User: The target is a bacterial DUF4180 domain-containing protein.

Target sequence: MTTETRHGIPVYACPAEGAPLRDGADALEVVGAALGAGAELVVLPVERLTGDFFRLRSGVAGEIAQKFVNYRLRLAVVGDIAGHLADSAPLRDFVRESNRGRQLWFLASPAELDERLRKTV

Starting nanobody: EVQLVESGGGLVQPGGSLTLSCAASGFTFPNYFMAWYRQAPGKKRELVAGISNKGRTLYDDSVKGRFTISRDNAKNSVYLQMNSLRAEDTAVYYCARWPTGGGYYLSKVWGQGTLVTVSS

Co-folded model of the target and the binder:
Amino acid sequence: MTTETRHGIPVYACPAEGAPLRDGADALEVVGAALGAGAELVVLPVERLTGDFFRLRSGVAGEIAQKFVNYRLRLAVVGDIAGHLADSAPLRDFVRESNRGRQLWFLASPAELDERLRKTV
Amino acid sequence: EVQLVESGGGLVQPGGSLTLSCAASGFTFPNYFMAWYRQAPGKKRELVAGISNKGRTLYDDSVKGRFTISRDNAKNSVYLQMNSLRAEDTAVYYCARWPTGGGYYLSKVWGQGTLVTVSS
């Protein structure tokens, strides 16, 4: 388990390698790792997510995100989701609204995470 | 060296209760995230409950409100109180120590398991 502090926030970077998170039960493994490491924010690579996560009607995104909320962990999904965004107006709206908040972010790179955290003193 | 020894499994009726215990040795127990997993026949091993080194707890939705994980650092032990047991709780239950440190997933350490059977 690895954490590093970014702008005063302990961050757990979930590895890109591993089984995909298909539901809330799979998300609990990541939550447990983050809690054990003392993190307040989790970086989750897009590679660890399934297509169902990006199909909002599946309910998977909500189910997974709720686990992080329940354990007071912020979540940053990092990677290229342009293909998913092109195919779904509801997803574009969801990502835009999520990125306006502090709980769930969709970011292209770890550098973008640093920029966001710097701005949220 | 590192050992996790589960106990407390058995046969119980639906609606009954059991307490599982896991005695740990060979490592600095208070520093580790500890968990209970279960595996029913033909299914993957699933996280049931976890407790951090600082006492933060987490639960699978299927057991929340019925099961309680706890730890006693003086006794190097972790417990699972299981109430309102159902037939679907039938499984082999495993104590696990989660890895700490490092930049990568290391292997969990597992106990040998204890069988819980919920049957009328």

Expert: Every structure and binding outcome here is predicted by computation, and none is measured.

User: What does R56F/Y59L/Y105L do, with two mutations in the nanobody's CDR2 and one in CDR3?

Expert: Computed binding goes down sharply, so the starting design remains the incumbent. Originally, binder R56 hydrogen-bonds to the backbone of target Y71, the backbone of binder Y59 bonds to that same residue, and binder Y105 rests against target P15. The variant has no reliable predicted placement. Phenylalanine cannot reproduce arginine's hydrogen bond, which may contribute, but the three effects cannot be separated.

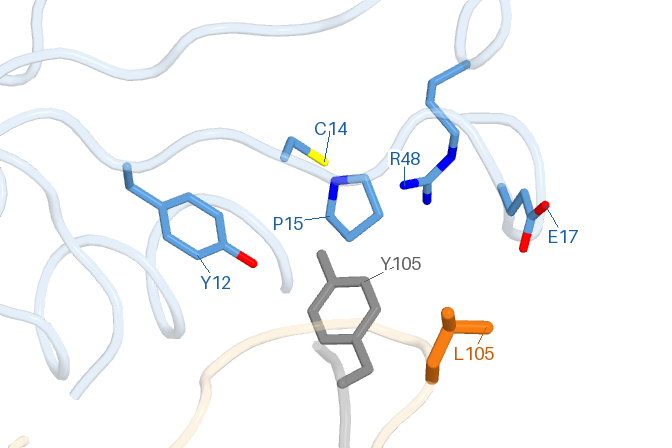
Y105L is shown near target Y12, C14, P15, E17 and R48, with the old side chain gray, the new one orange and target residues blue. The close-ups each come from a single predicted structure, whose polar contacts are dashed; only those that persist from model to model count as bonds in the text.

User: How does P99M/Y105W in CDR3 fare?

Expert: It is less likely to bind than the incumbent, by the model, and is dropped. Binder P99 only grazes target M1, while binder Y105 lies against target P15. The new contacts are too uncertain to read. Removing proline could loosen the loop, or tryptophan could be too bulky there.

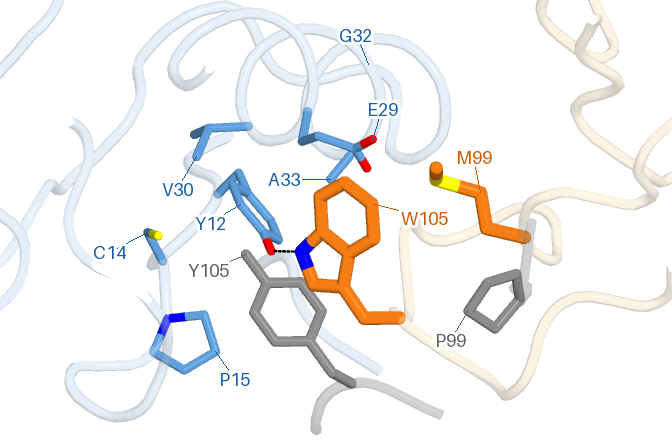
Y105W and P99M are shown with target residues including Y12, P15, E29 and A33.

User: And W98L/G103A, also in CDR3?

Expert: This pair is far inferior by the score, and the incumbent stays. Binder W98 spreads across target M1 and the helical residues E29, G32 and A33, whereas binder G103 just brushes target T2. The model cannot place the variant with confidence. Leucine probably covers less of the helix than the broad indole ring, though alanine may also restrict the loop.

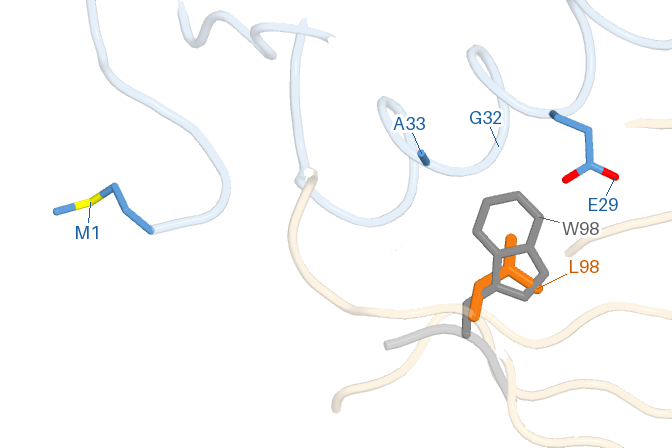
W98L is shown beside target M1, E29, G32 and A33.

User: What happens with K108W alone in CDR3?

Expert: Computed binding falls steeply, so lysine is retained. Binder K108 forms a salt bridge with target E29. No dependable pose emerges with tryptophan, which is bulky and uncharged, and losing the charge pair is a plausible cause.

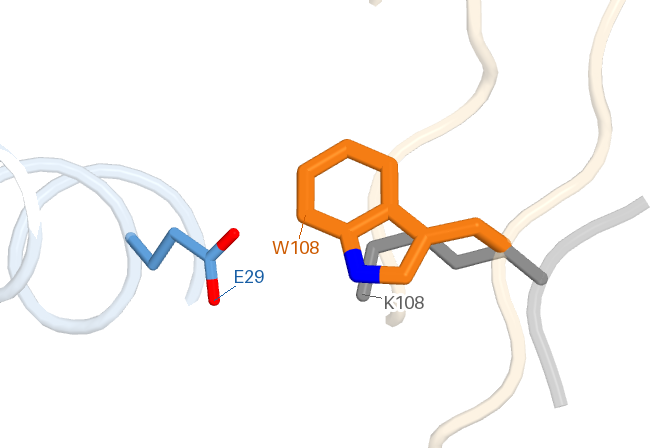
K108W is shown with target E29.

User: What about F33Y/G102R, in CDR1 and CDR3?

Expert: The variant is inferior by the score and is set aside. Binder F33 sits against target G32, and binder G102 makes a backbone-to-backbone hydrogen bond with target T2. Where the replacements settle is unclear. The added hydroxyl might suit the close fit poorly, or arginine might disfavor a loop shape that glycine allows.

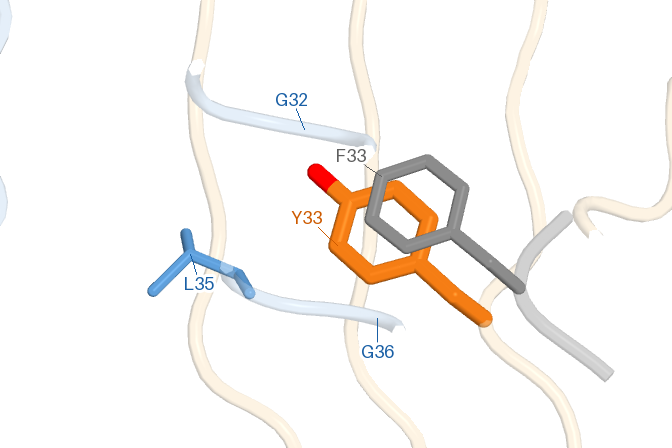
F33Y is shown near target G32, L35 and G36.

User: How does the round with G101W/K108R in CDR3 go?

Expert: By the model, this design is much less likely to bind, and neither mutation is kept. Binder G101 has only a glancing contact with target M1, while binder K108 pairs with target E29. Arginine preserves the positive charge, yet the variant finds no convincing pose. Either arginine's different geometry or the large ring replacing glycine could be responsible.

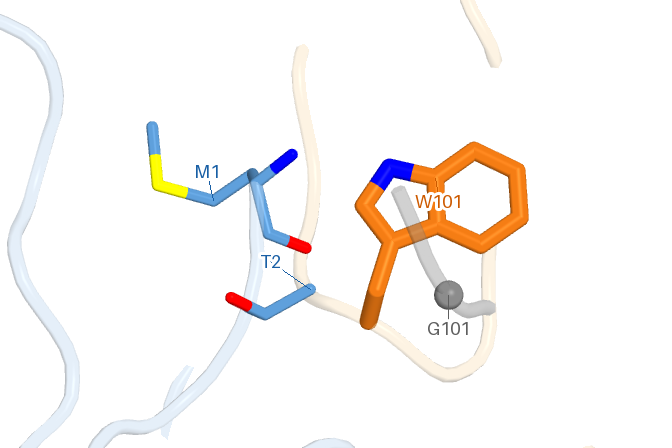
G101W is shown beside target M1 and T2.

User: What comes of P99L/Y104H/Y105W, all in CDR3?

Expert: Computed binding goes down, leaving the incumbent in place. Binder P99 and Y104 lightly touch the target's N-terminus, and binder Y105 leans on target P15. The variant's contacts cannot be trusted. As with P99M/Y105W, proline is lost while tryptophan is added, so the two remain confounded.

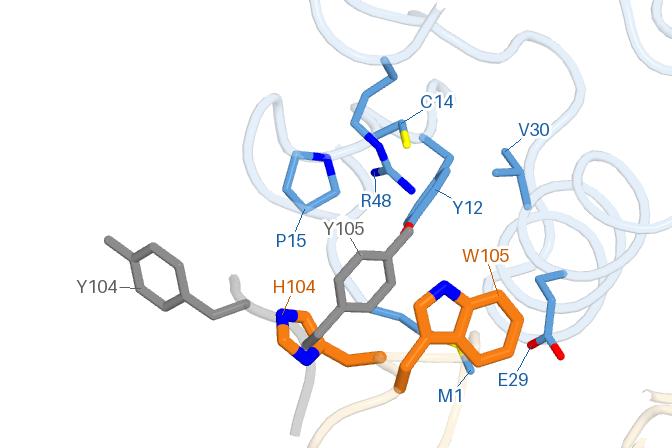
Y105W and Y104H, overlaid on the earlier design's pose, are shown with target residues including M1, Y12, P15 and E29.

User: And L58P/G101L, in CDR2 and CDR3?

Expert: It is greatly inferior by the score and is discarded. Binder L58 makes hydrophobic contact with target V31 and Y71, while binder G101 hardly reaches target M1. The altered complex is not confidently modelled. Proline is shorter than leucine and lacks a backbone NH, so it may both remove packing and distort the chain, although G101L could share the blame.

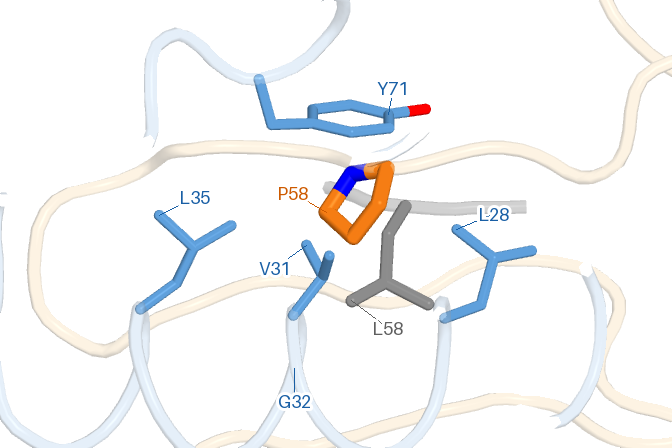
L58P is shown among target L28, V31, G32, L35 and Y71.

User: What does Y59N/G102D do in those same loops?

Expert: Computed binding drops a long way, and the starting design is still the incumbent. Binder Y59 and G102 use their backbones to hydrogen-bond with target Y71 and T2, respectively. The variant gives no trustworthy pose to compare. Side chains influence backbone shape, so even these bonds may be vulnerable to substitution.

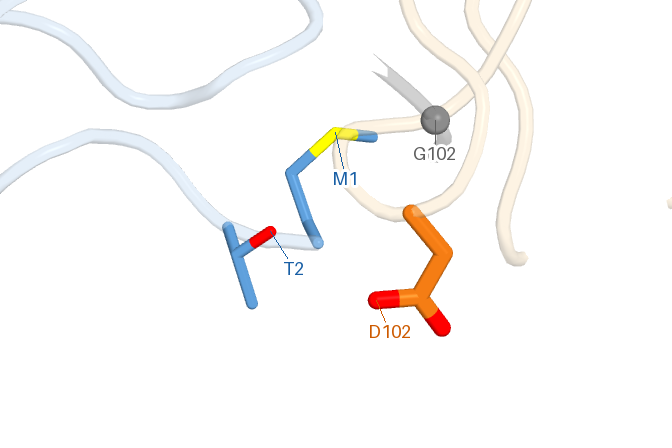
G102D is shown near target M1 and T2.

User: How about F33M alone in CDR1?

Expert: It is more likely to bind, by the model, and becomes the incumbent. Binder F33 contacts target G32, whereas M33 lies against both G32 and G36, one helical turn apart. Glycines leave the helix backbone exposed, and flexible methionine may follow that shallow surface better than a rigid ring.

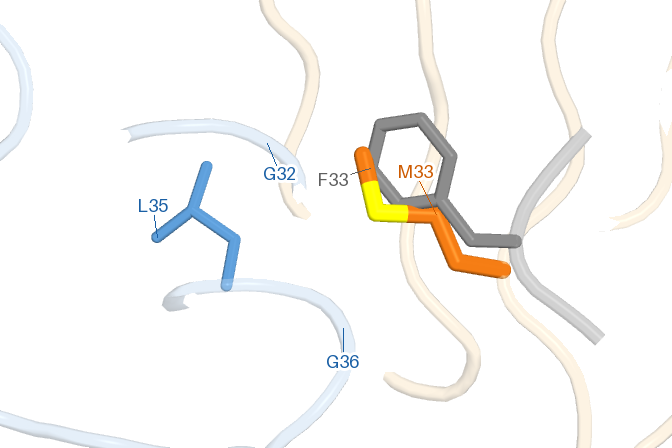
F33M is shown beside target G32, L35 and G36.

User: On that background, what does S52Y/T57F in CDR2 do?

Expert: Computed binding goes down heavily, so only F33M carries forward. Binder S52 skims target L35, and binder T57 skims target Y71. With two aromatic replacements, the model no longer settles on a pose. These marginal positions may lack room for large rings, though either mutation could dominate.

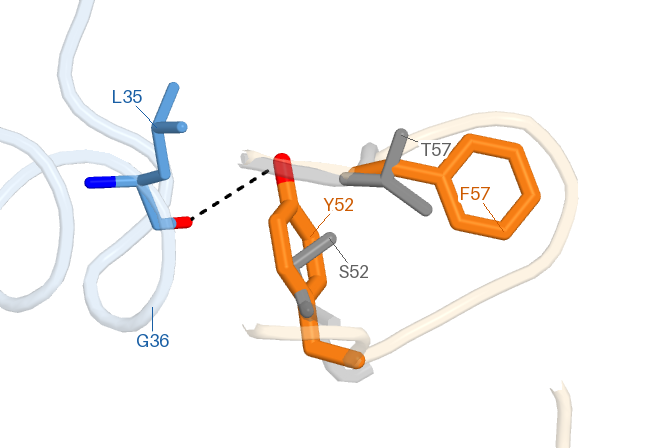
S52Y and T57F are shown with target L35 and G36.

User: And L58T by itself in CDR2?

Expert: The design is far less likely to bind, by the model, and leucine stays. In this incumbent, binder L58 nestles against target L28 and Y71. Threonine's contacts are unresolved, but it is smaller and more polar. Together with the round containing L58P, this suggests that the position needs a sizeable hydrophobic side chain.

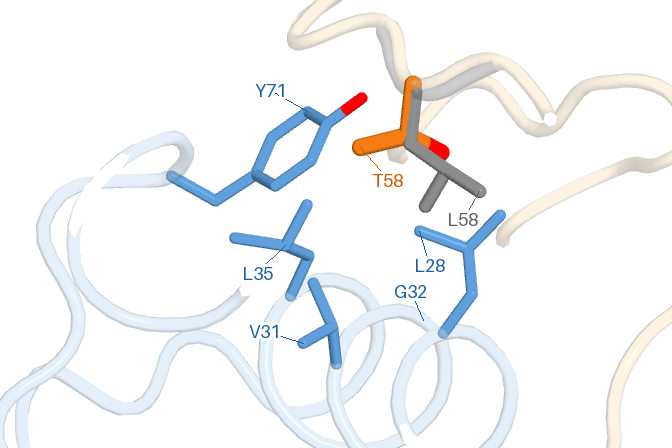
L58T, overlaid on the earlier design's pose, is shown with target L28, V31, G32, L35 and Y71.

User: What is the effect of R56Y in CDR2?

Expert: It is far inferior by the score and is not adopted. Binder R56 hydrogen-bonds to the backbone of target Y71, while Y56 holds no consistent contact with the target. Arginine's reach and hydrogen-bond donors appear hard to replace with a ring, which also fits the round containing R56F.

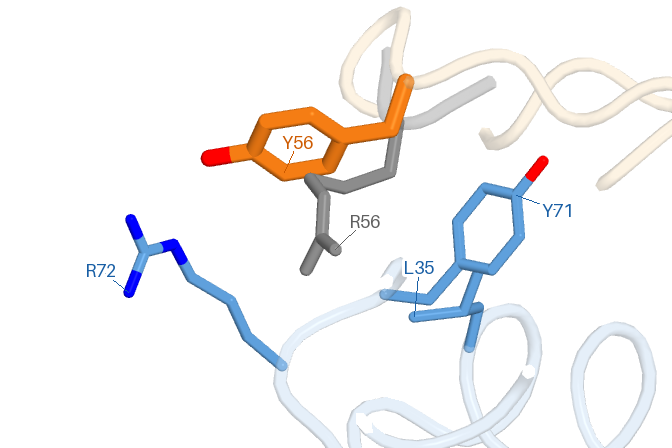
R56Y is shown near target L35, Y71 and R72.

User: How does N53P/T100I/Y104G, spanning CDR2 and CDR3, turn out?

Expert: Computed binding goes up, and all three join F33M in the incumbent. Binder N53 only grazes target G36, but P53 sits firmly against it. Binder Y104 rests on target P15 in the F33M design, and G104 gives up most of that contact. Neither T100 nor I100 in the binder steadily engages the target. Proline may improve the fit to the helix, or glycine may let CDR3 relax, but no mutation can be credited individually.

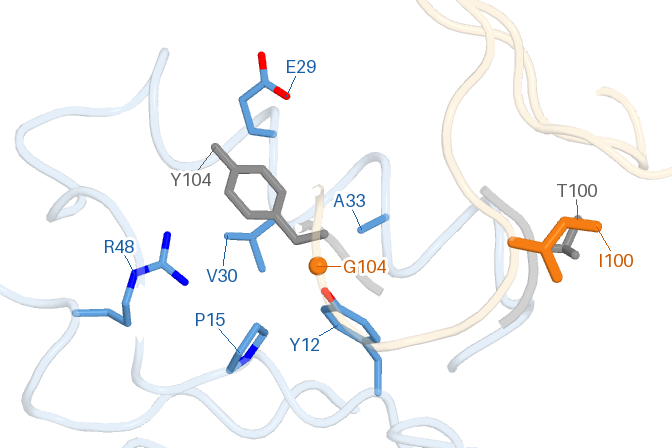
Y104G and T100I are shown with target Y12, P15, E29, V30, A33 and R48.

User: What about G101D/Y105H in CDR3?

Expert: This variant is superior by the score and takes over as the incumbent. Binder G101 brushes target T2 and Y12, whereas D101 makes a backbone hydrogen bond to T2. Neighboring binder G102 gains a backbone hydrogen bond to target Y12. Binder Y105 has no stable contact by this stage, and H105 just reaches target E29. Because the new bonds use the backbone, the benefit may come from loop shape, to which either mutation could contribute.

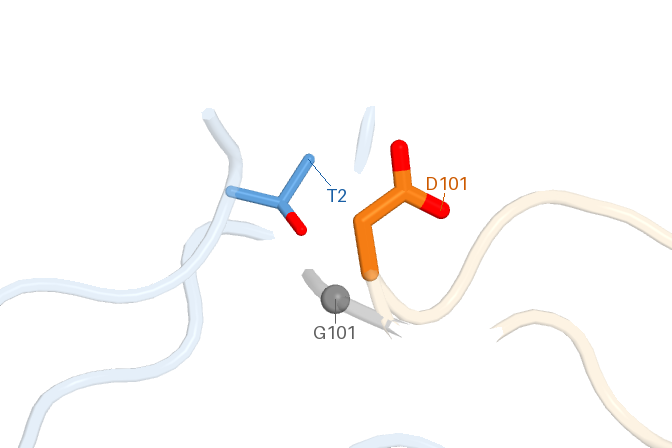
G101D is shown beside target T2.

User: What happens with W98V alone in CDR3?

Expert: By the model, it is much less likely to bind, so tryptophan remains. Binder W98 covers target E29, G32 and A33, while V98 scarcely meets A33. The bond from binder D101 to target T2 also disappears. Binder L47, L58 and I100 gain packing against target E29, L28 and T2, respectively, without making up the loss. The large ring seems both to cover the helix and to support the loop, consistent with the round containing W98L.

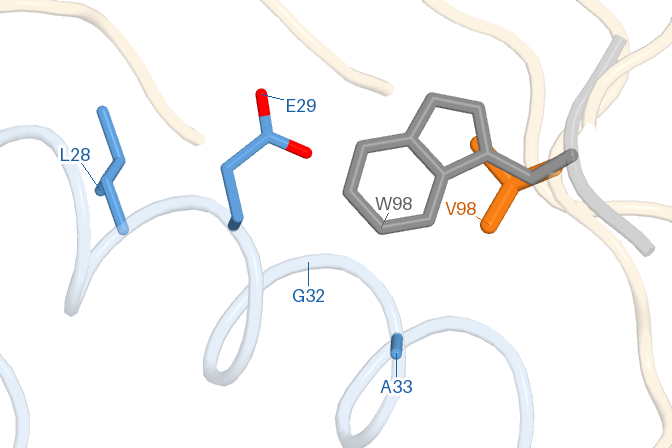
W98V is shown with target L28, E29, G32 and A33.

User: And K54R/G102P, in CDR2 and CDR3?

Expert: Computed binding goes down, and the incumbent holds. Binder position 54 has no lasting target contact with either side chain. Binder P102 presses against target T2 and A33, but the backbone bonds from binder G102 to target Y12 and from binder D101 to target T2 are gone. Proline's rigidity and missing NH may cost more than its packing adds.

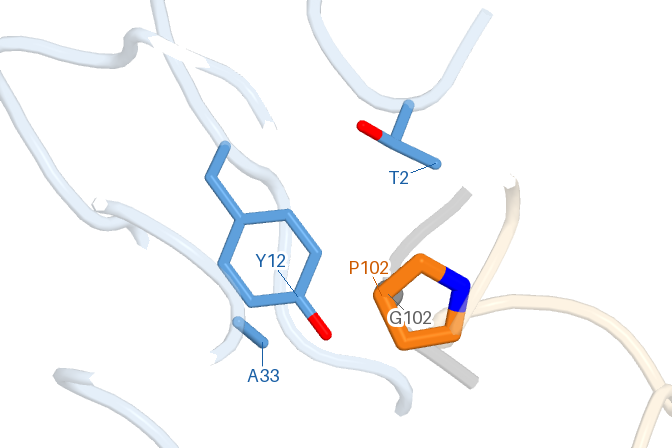
G102P is shown near target T2, Y12 and A33.

User: What does T57K/L106I, in CDR2 and CDR3, do?

Expert: Computed binding is essentially unchanged, and the pair is not carried forward. Binder position 57 only brushes target Y71 as either threonine or lysine, and binder position 106 makes no steady contact before or after. Their peripheral placement probably explains the indifference.

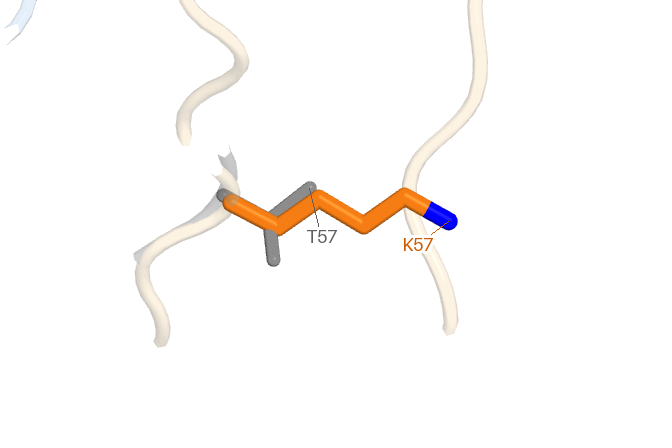
T57K is shown with no target residue close enough to be drawn.

User: Which design is best overall?

Expert: It is F33M/N53P/T100I/G101D/Y104G/Y105H. By the model, it is far more likely to bind than the starting nanobody, with moderate confidence in the predicted interface.

Final sequence: EVQLVESGGGLVQPGGSLTLSCAASGFTFPNYMMAWYRQAPGKKRELVAGISPKGRTLYDDSVKGRFTISRDNAKNSVYLQMNSLRAEDTAVYYCARWPIDGGGHLSKVWGQGTLVTVSS

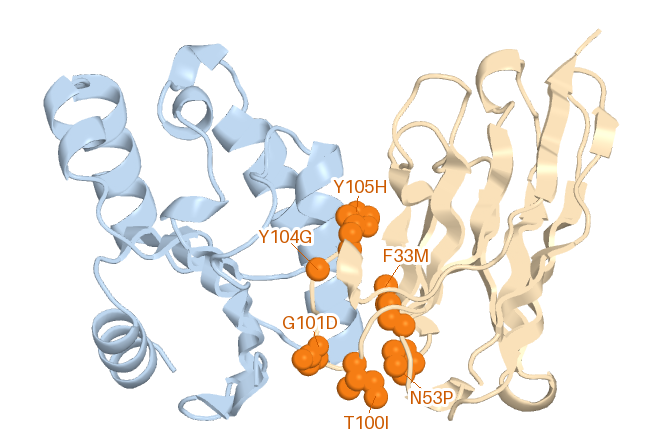
The whole final complex is shown with the target pale blue, the binder pale orange and the side chains that differ from the start as orange spheres.

User: What does this target want from a binder?

Expert: The predictions favor close, largely nonpolar coverage of the target's helical stretch from L28 to G36. That means a broad tryptophan at binder position 98, a flexible methionine at 33, and a hydrophobic leucine at 58, which ends up against target V31, L35 and Y71. Single mutations support each choice. Binder L47 and P53 add contact with target L28 and G36, though neither is tested alone.

Around that patch, the predictions favor arginine at binder position 56 to reach the backbone of target Y71, and lysine at binder position 108 to pair with target E29. In the binder's framework, Y37 hydrogen-bonds to target E29 and D61 forms a salt bridge with target K67, both untested. Binder K44, initially paired with target D26, finishes near the like-charged target R22, a possible liability.

The favored design also offers backbone hydrogen bonds from binder Y59, D101 and G102 to target Y71, T2 and Y12, respectively. Keeping glycine at 102 looks prudent, although every replacement comes with another mutation. In the binder, the predictions argue against shrinking W98 or L58, putting aromatic rings in place of R56 or K108, and adding bulky rings at 52 and 57 together.